Engineer: The target is a protein from Streptomyces clavuligerus that contains a polyketide synthase dehydratase domain, and the binder is a 71-residue minibinder.

Target sequence: GTPSPPPSPTVDPAVWPPAGAEPVAVDGVYERFAAAGFVYGPAFQGLTAVWRHGTDICAEARLPGEQQPDAVRYGLHPALLDSVLHSLAFGVLDDSEQDWLPFTWTGVRLHAVGASALRLRMTPTARNAVALTVTDPTGRPVASARSLVLRPVTPDRVHAAARGVGHG

Starting design: MKARLIVDGDEYIIEVDEEGNLDLIRPGKRISRKTLEKVLEKAREEAKKNGLSEKEIEKLLRTLEVIIPVQ

Here is the predicted structure of the unmutated complex.
């Protein structure tokens, strides 16, 4: 008998979302941001899915179809990165209705260009810091950072003057 | 490569190792696209002074453009 050809290599799919990840509703997230004073234009409303997996957050974001050709020009479109980072609102960091702004990046690598959709895994590394792993929808690496330190966006506040000591 | 850039009154500290990993410390605010272009221009100049190849420079600038938030 003729032996069967070997089975075709199966792309061993990266399991996505990770096994045991629990979906989190993202409906209304941009309305909640707007109610808190953070209004995003349509290109920046790209967060489409979020899951919790232990202390990690996994997320998906995509560019709208009319903006997908722009992805090639940027390597990683800034609106897409912003959109996937909106997942910070789902409790990776201890926060209370604060927007977060990247402050310090450590160990950043950019692996691929032209992605119009992303998968993100965020892992807390410190109180206001996360590690990031970013892949495309097929699991191919797009970007990573060993650490991203974030700072809350602060409304204008009057600084208290140096404490006046009334013992003159 | 280690570089300290001053652009529109704000400081950017950039470090790229031999493997191409980037560290960045920047102002904690969004900047204009025009300011970002100045940051990229100065980063290119410093990278040339530090002997980075054109491919290394393009990778650095592309990464900075991705990770620095603009208004």
């Amino acid at each position: 008998g003729t032996p069967s050809p070997p089975p075709s290599p199966t792309v061993d799919p990266a399991v996505w979302p990770p096994a045991g990840a629990e979906p989190v509703a993202v409906d209304g997230v941009y309305e909640r941001f707007a109610a808190a004073g953070f209004v995003y234009g349509p290109a920046f409303q790209g967060l489409t899915a979020v899951w919790r997996h232990g202390t990690d957050i996994c997320a998906e974001a995509r560019l709208p179809g009319e903006q997908q050709p722009d992805a090639v020009r940027y390597g990683l479109h800034p609106a897409l990165l912003d959109s996937v980072l909106h997942s910070l609102a789902f409790g990776v960091l201890d926060d209370s209705e604060q927007d977060w702004l990247p402050f310090t990046w450590t160990g950043v690598r950019l692996h691929a260009v032209g992605a119009s959709a992303l998968r993100l895994r965020m892992t807390p590394t410190a109180r206001n810091a996360v590690a990031l792993t970013v892949t495309d929808p097929t699991g191919r690496p797009v970007a990573s950072a060993r650490s991203l330190v974030l700072r809350p966006v602060t409304p204008d506040r009057v600084h208290a003057a140096a404490r006046g000591v009334g013992h003159g | 490569m280690k570089a300290r850039l001053i652009v529109d009154g704000d400081e950017y500290i950039i470090e790229v190792d031999e493997e191409g990993n980037l560290d960045l410390i920047r102002p904690g605010k969004r900047i204009s696209r025009k300011t970002l272009e100045k940051v990229l221009e100065k980063a290119r100049e410093e990278a040339k002074k530090n002997g980075l190849s054109e491919k290394e420079i393009e990778k650095l600038l592309r990464t900075l453009e991705v990770i620095i938030p603009v208004q």

Where does the binder sit?

Analyst: Along an exposed strand of the target, from Leu101 to Leu110, and over a neighbouring patch around Leu76. The binder's third strand pairs with that strand through backbone hydrogen bonds, while its second helix covers the patch. All the structures and outcomes here come from a structural model, so they are plausible predictions that no measurement has confirmed.

Engineer: What happens with glutamate in place of Asp23, in the binder's third strand?

Analyst: Predicted binding is reduced. Aspartate rests against the target's Thr106 and hydrogen-bonds to the Gly107 backbone. Glutamate keeps the Thr106 contact but loses the bond, probably because it is too long, and the binder's Arg26 and Arg30 lose contacts further along. Asp23 stays.

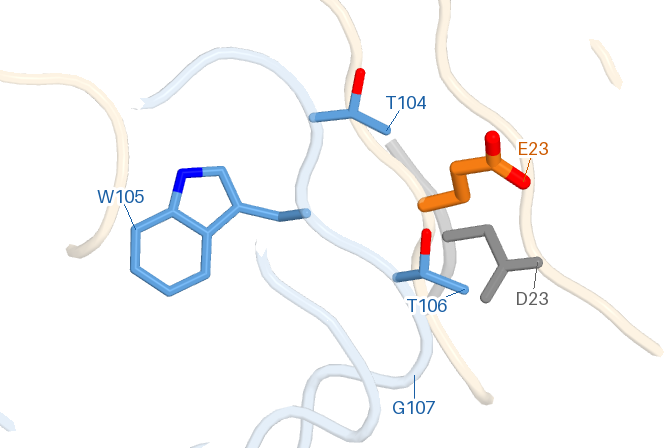
Glutamate in place of Asp23 near the target's Thr106 and Gly107, with the old side chain gray, the new one orange and target residues blue. Throughout, dashed lines are the polar contacts of just the one model drawn; only those that persist from model to model count as bonds in the text.

Engineer: And aspartate in place of Glu19, in a binder loop?

Analyst: Predicted binding is unchanged. Glutamate only grazes the target's Arg109. Aspartate hydrogen-bonds to it through the binder's backbone, but with no clear benefit, so Glu19 remains.

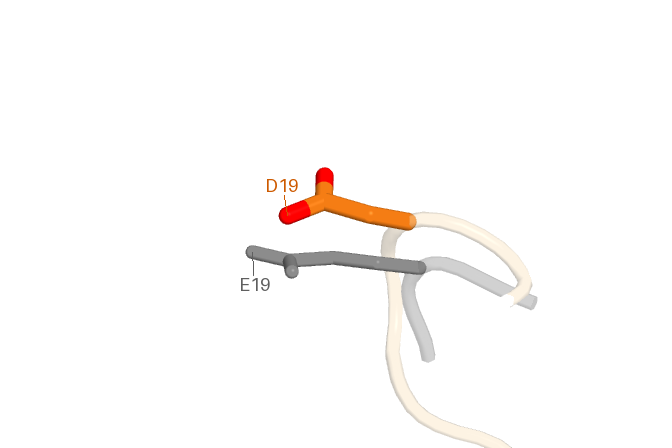
Aspartate in place of Glu19, with no target residue close enough to show.

Engineer: What about lysine in place of Arg33, in the binder's first helix?

Analyst: The predicted effect is neutral. Both side chains are positive and neither makes lasting contact with the target. The mutation is not kept.

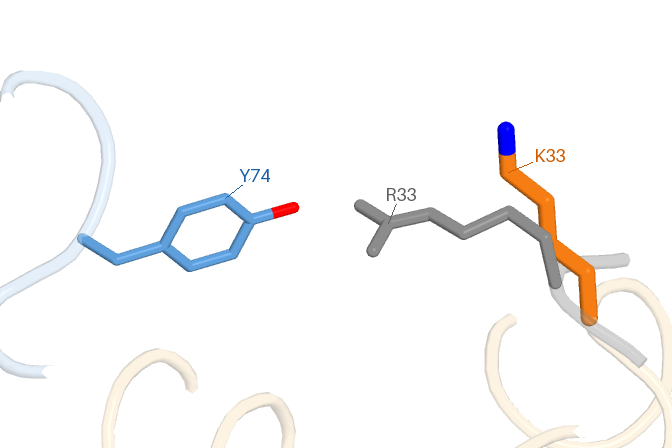
Lysine in place of Arg33, shown with the target's Tyr74.

Engineer: How does tyrosine in place of Lys59, in the second helix, fare?

Analyst: It brings a predicted gain. Lysine hardly reaches the target's Leu110, whereas tyrosine lies against it and hydrogen-bonds to its backbone and to Arg109. The binder's Glu19 backbone also bonds to Arg109. A ring tipped with a hydroxyl seems to suit this mixed nonpolar and polar spot, and the candidate becomes the best design so far.

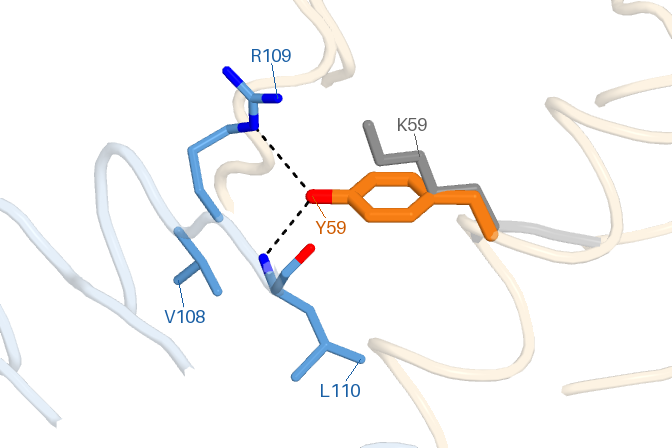
Tyrosine in place of Lys59, beside the target's Arg109 and Leu110.

Engineer: With Tyr59 included, what does alanine in place of Val66 do in the same helix?

Analyst: Predicted binding is improved. Alanine touches the target's Leu76 just as valine does, and the binder's Pro69 now meets the target's Pro102. The smaller side chain may let the helix settle more comfortably. Ala66 is carried forward.

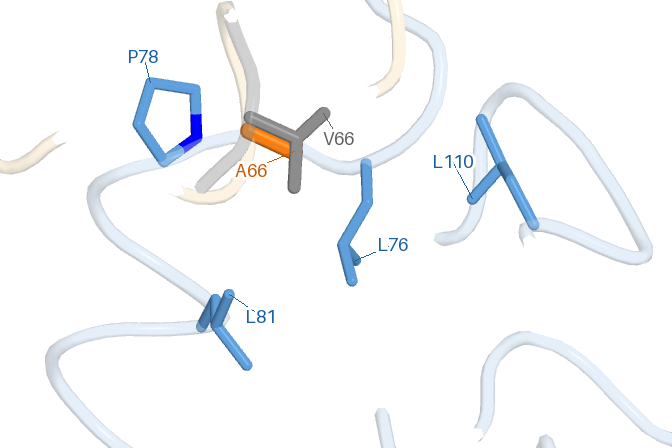
Alanine in place of Val66, near the target's Leu76, Pro78 and Leu81.

Engineer: Back in the third strand, what about glutamate in place of Leu22?

Analyst: That gives a large predicted loss and is dropped. Leucine's backbone pairs with the target's Gly107 and Val108, but glutamate keeps only the Val108 pairing. The binder's Thr63 picks up a contact, while Arg26 and Pro69 lose some. A charge probably fits poorly where leucine helps hold the strand in position.

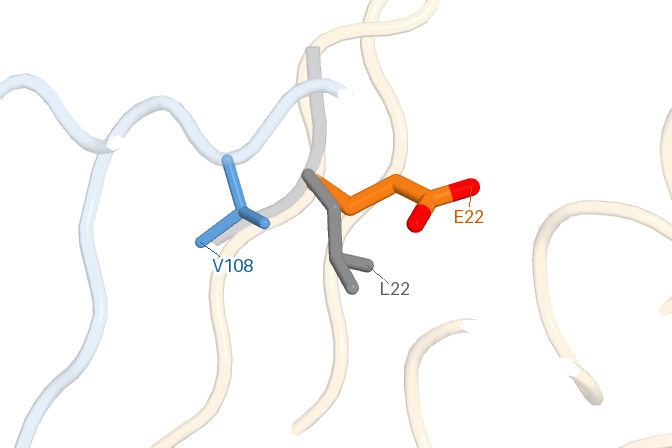
Glutamate in place of Leu22, next to the target's Val108.

Engineer: What if the helix has leucine in place of Ala66?

Analyst: The candidate is expected to be a much weaker binder. Leucine reaches the target's Leu81 as well as Leu76, yet the binder's Pro69 loses Pro102. The extra bulk likely props the helix away from the surface, so Ala66 stays.

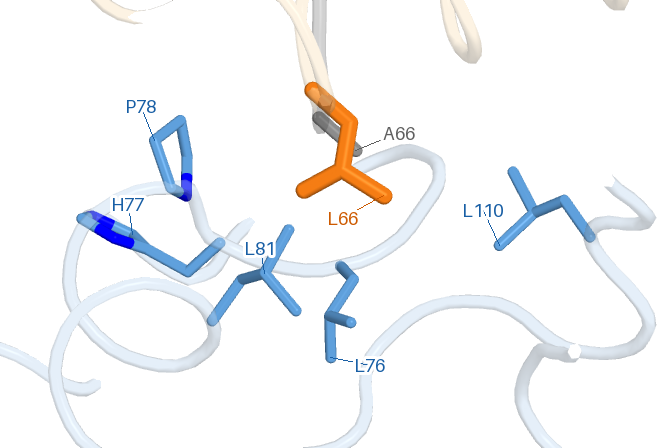
Leucine in place of Ala66, among the target's Leu76, Pro78 and Leu81.

Engineer: How about serine in place of Ile67, in that helix, together with threonine in place of Gln71, at the binder's end?

Analyst: The pair underperforms in silico by a wide margin and is set aside. Isoleucine covers the target's Trp105 and Val108. Serine keeps Trp105, adding a hydrogen bond from its own backbone, but gives up Val108, which the binder's Thr63 now touches. Threonine loses glutamine's faint contact with the target's Gly164. Reduced hydrophobic cover is the likelier cause, though the mutations are not separated.

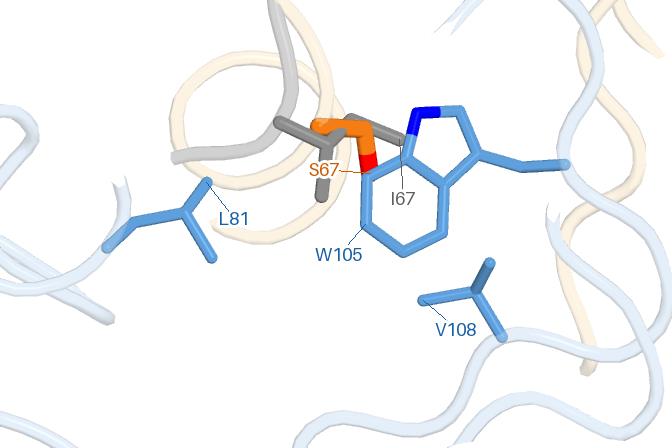
Serine in place of Ile67, near the target's Leu81, Trp105 and Val108.

Engineer: And glutamate in place of Pro27, in the loop after the third strand?

Analyst: Predicted binding stays about level. Proline brushes the target's Pro102 and Phe103, while glutamate brushes Arg151 without forming a salt bridge. The binder's Arg26 and Pro69 each lose some contact, apparently at little cost. Pro27 remains.

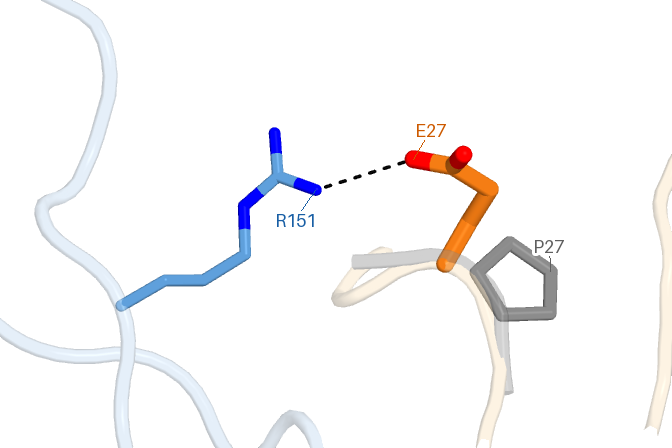
Glutamate in place of Pro27, near the target's Arg151.

Engineer: What comes of glutamate in place of Leu24, midway along the strand?

Analyst: The predicted effect is strongly negative. Leucine lies against the target's Trp105 and pairs with its backbone. Glutamate loses both interactions and touches Thr104 instead, and the binder's Pro69 leaves Pro102. This suggests that nonpolar contact with the tryptophan supports the strand pairing. Leu24 stays.

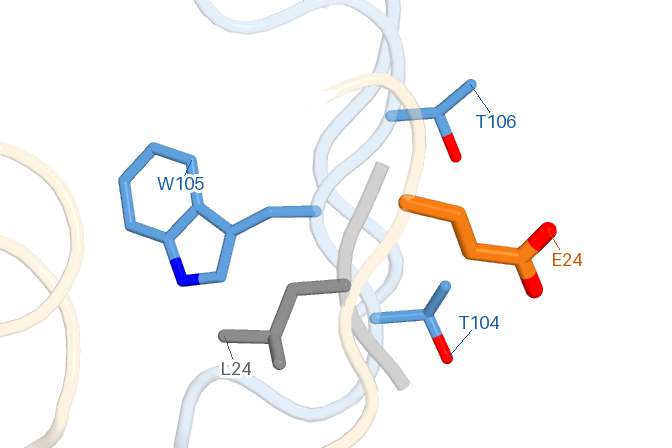
Glutamate in place of Leu24, alongside the target's Thr104, Trp105 and Thr106.

Engineer: What about two loop mutations, alanine in place of Gly28 and proline in place of Val70?

Analyst: Together they outperform the best design so far in silico, and both are kept. Glycine only skims the target's Leu101 and Phe103, whereas alanine nestles against Phe103 and Arg151. Proline meets the target's Pro78, where valine has no lasting contact. This comes despite the binder losing the Arg30 salt bridge to Asp82, the Arg26 bond to Pro102 and the Pro69 contact with Leu101. Both mutations could add nonpolar contact and stiffen a loop, but neither can be credited alone.

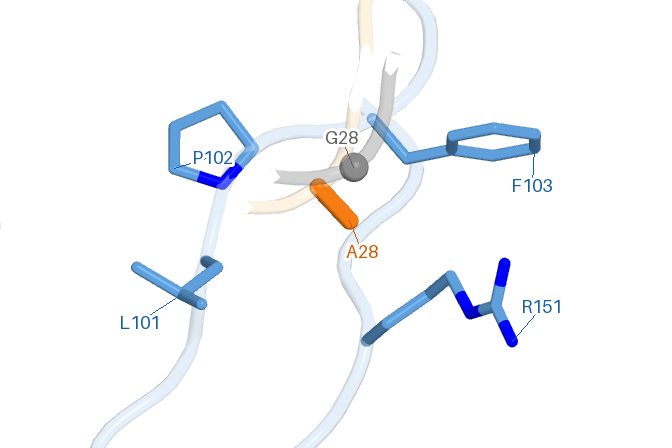
Alanine in place of Gly28, by the target's Phe103 and Arg151.

Engineer: From there, what happens with glutamate in place of Asp23 plus methionine in place of Ala28?

Analyst: There is a predicted loss, and neither is kept. Glutamate again lacks the bond to the target's Gly107 and only skims Thr104 through Thr106, though the binder's Asn21 now touches Gly107. Methionine meets Phe103 and Arg151 as alanine does. Glutamate is the likelier cause, given its earlier result alone.

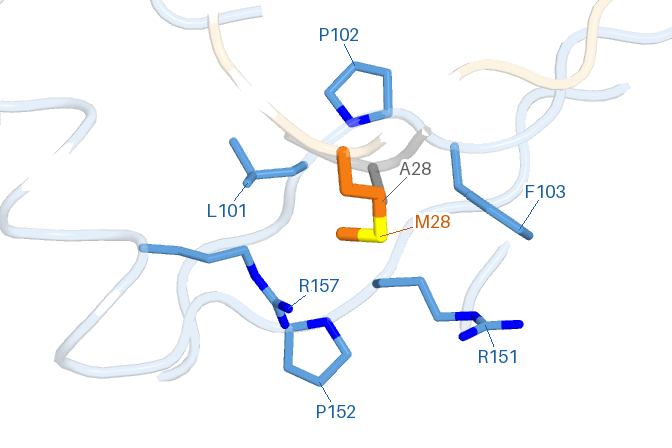
Methionine in place of Ala28, near the target's Phe103 and Arg151.

Engineer: And arginine in place of Ala66?

Analyst: Predicted binding is sharply reduced. Arginine keeps alanine's contact with the target's Leu76, extends to Tyr74 and Pro78, and hydrogen-bonds to the Tyr74 and Leu76 backbones. Meanwhile the binder's Arg62 loses the target's Gly75. As with leucine, crowding seems to outweigh the added contacts, and Ala66 stays.

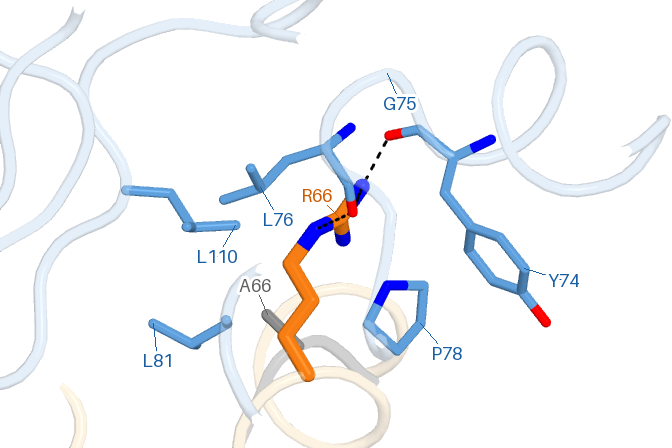
Arginine in place of Ala66, near the target's Tyr74, Leu76 and Pro78.

Engineer: What if glutamate in place of Asp23 comes with leucine in place of Ala66?

Analyst: The combination shows a large predicted loss and is dropped. Glutamate forfeits the bond to the target's Gly107 and sits loosely by Thr106. Leucine again adds Leu81 to Leu76, while the binder's Arg62 and Glu65 lose the target's Gly75 and Tyr74. Each mutation is unfavorable alone, so both probably contribute.

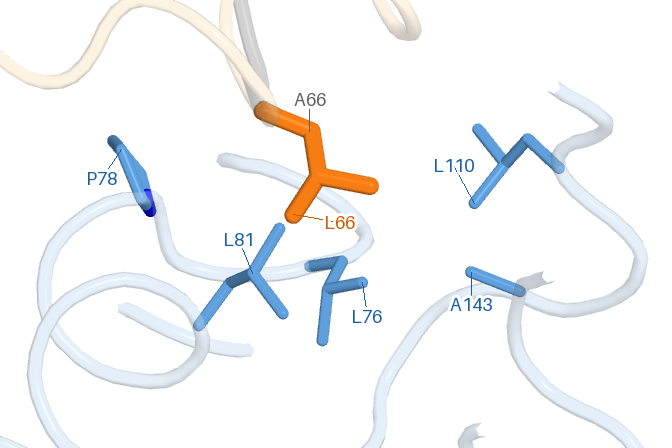
Leucine in place of Ala66, facing the target's Leu76, Leu81 and Leu110.

Engineer: How does tyrosine in place of Glu19 do in its loop?

Analyst: It performs about equally in silico. Both residues bond to the target's Arg109 through their backbone, which may explain why the side chain matters little. The binder's Pro69 gains contact with the target's Pro78 and Asp82, to no clear effect. Glu19 remains.

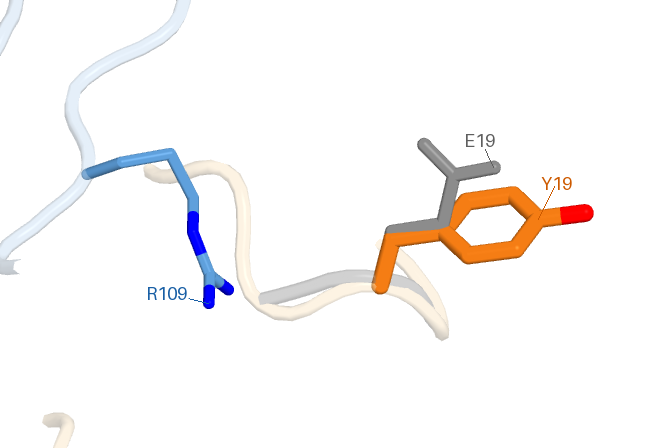
Tyrosine in place of Glu19, beside the target's Arg109.

Engineer: What about lysine in place of Asp23 with histidine in place of Leu24?

Analyst: This candidate is expected to bind far more weakly and is not kept. The bond from position 23 to the target's Gly107 disappears, as does the pairing of position 24 with Trp105. Both new residues merely graze the target's strand, and the binder shifts position. Either mutation, or both, could be responsible.

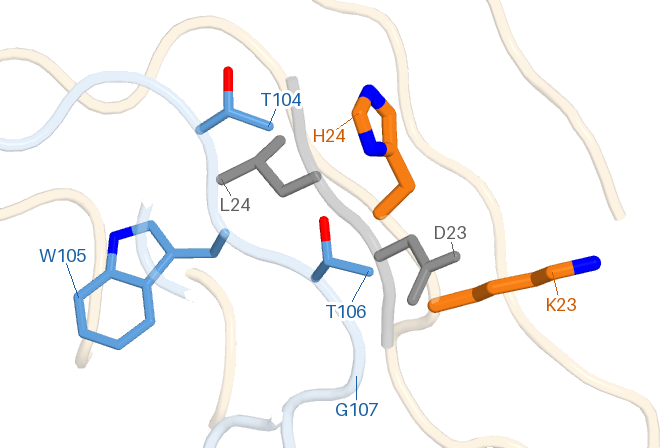
Lysine in place of Asp23 and histidine in place of Leu24, along the target's Thr104 to Gly107.

Engineer: And arginine in place of Tyr59, in the second helix?

Analyst: Predicted binding is essentially unchanged. Arginine keeps the hydrogen bond to the target's Leu110 backbone, but loses tyrosine's nonpolar contact there and its bond to Arg109, which is now a nearby like charge. The retained bond may be what matters, or new contacts from the binder's Pro69 to Pro78 and Asp82 may compensate. Tyr59 stays.

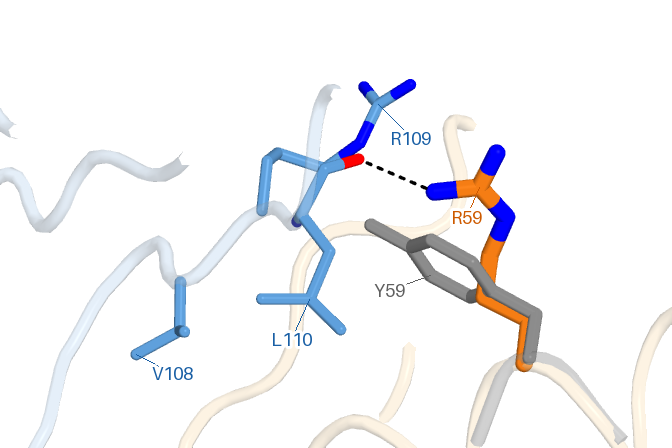
Arginine in place of Tyr59, near the target's Arg109 and Leu110.

Engineer: What does lysine in place of Arg26 do at the end of the third strand?

Analyst: It brings no clear predicted gain or loss, so Arg26 remains. Lysine keeps the backbone pairing with the target's Phe103 and trades close contact with that residue for a bond to the Pro102 backbone. The binder's Ile25 meets Thr104, and its Arg30 regains the Asp82 salt bridge. These exchanges appear to balance.

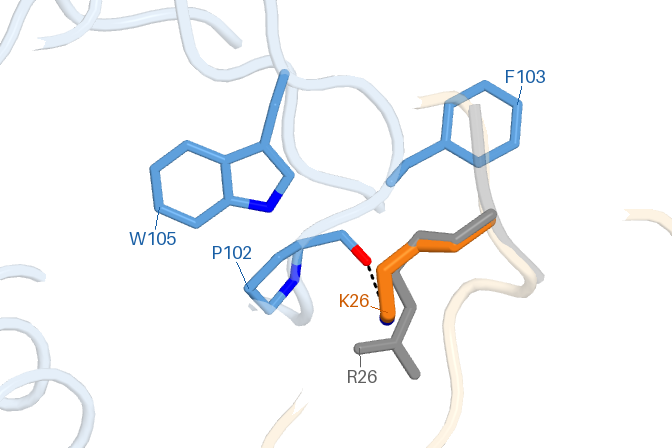
Lysine in place of Arg26, by the target's Pro102, Phe103 and Trp105.

Engineer: Which design is best overall?

Analyst: The one with alanine in place of Gly28, tyrosine in place of Lys59, alanine in place of Val66 and proline in place of Val70. It is expected to be a much stronger binder than the starting design, and its interface is predicted with confidence.

Final design: MKARLIVDGDEYIIEVDEEGNLDLIRPAKRISRKTLEKVLEKAREEAKKNGLSEKEIEYLLRTLEAIIPPQ

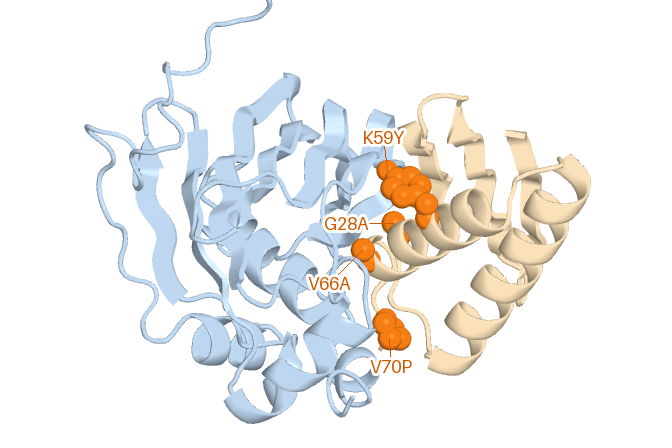
The final complex, with the target pale blue, the binder pale orange and the side chains that differ from the start as orange spheres.

Engineer: So what does this target want from a binder?

Analyst: The predictions favor a strand whose positions 22, 24 and 26 pair with the target's backbone between Phe103 and Val108. They prefer leucine at binder positions 22 and 24, and the short aspartate at 23, which bonds to the target's Gly107. In the helix, they favor tyrosine or arginine at 59 to reach the target's Leu110 backbone, a small alanine at 66 against Leu76, and probably a hydrophobic isoleucine at 67 over Trp105 and Val108. Alanine at 28 and proline at 70 are favored as a pair, while binder positions 19, 26, 27 and 33 tolerate the substitutions tried.

They disfavor a charge at 22 or 24, a longer side chain at 23, and bulk at 66, even when that bulk adds contacts.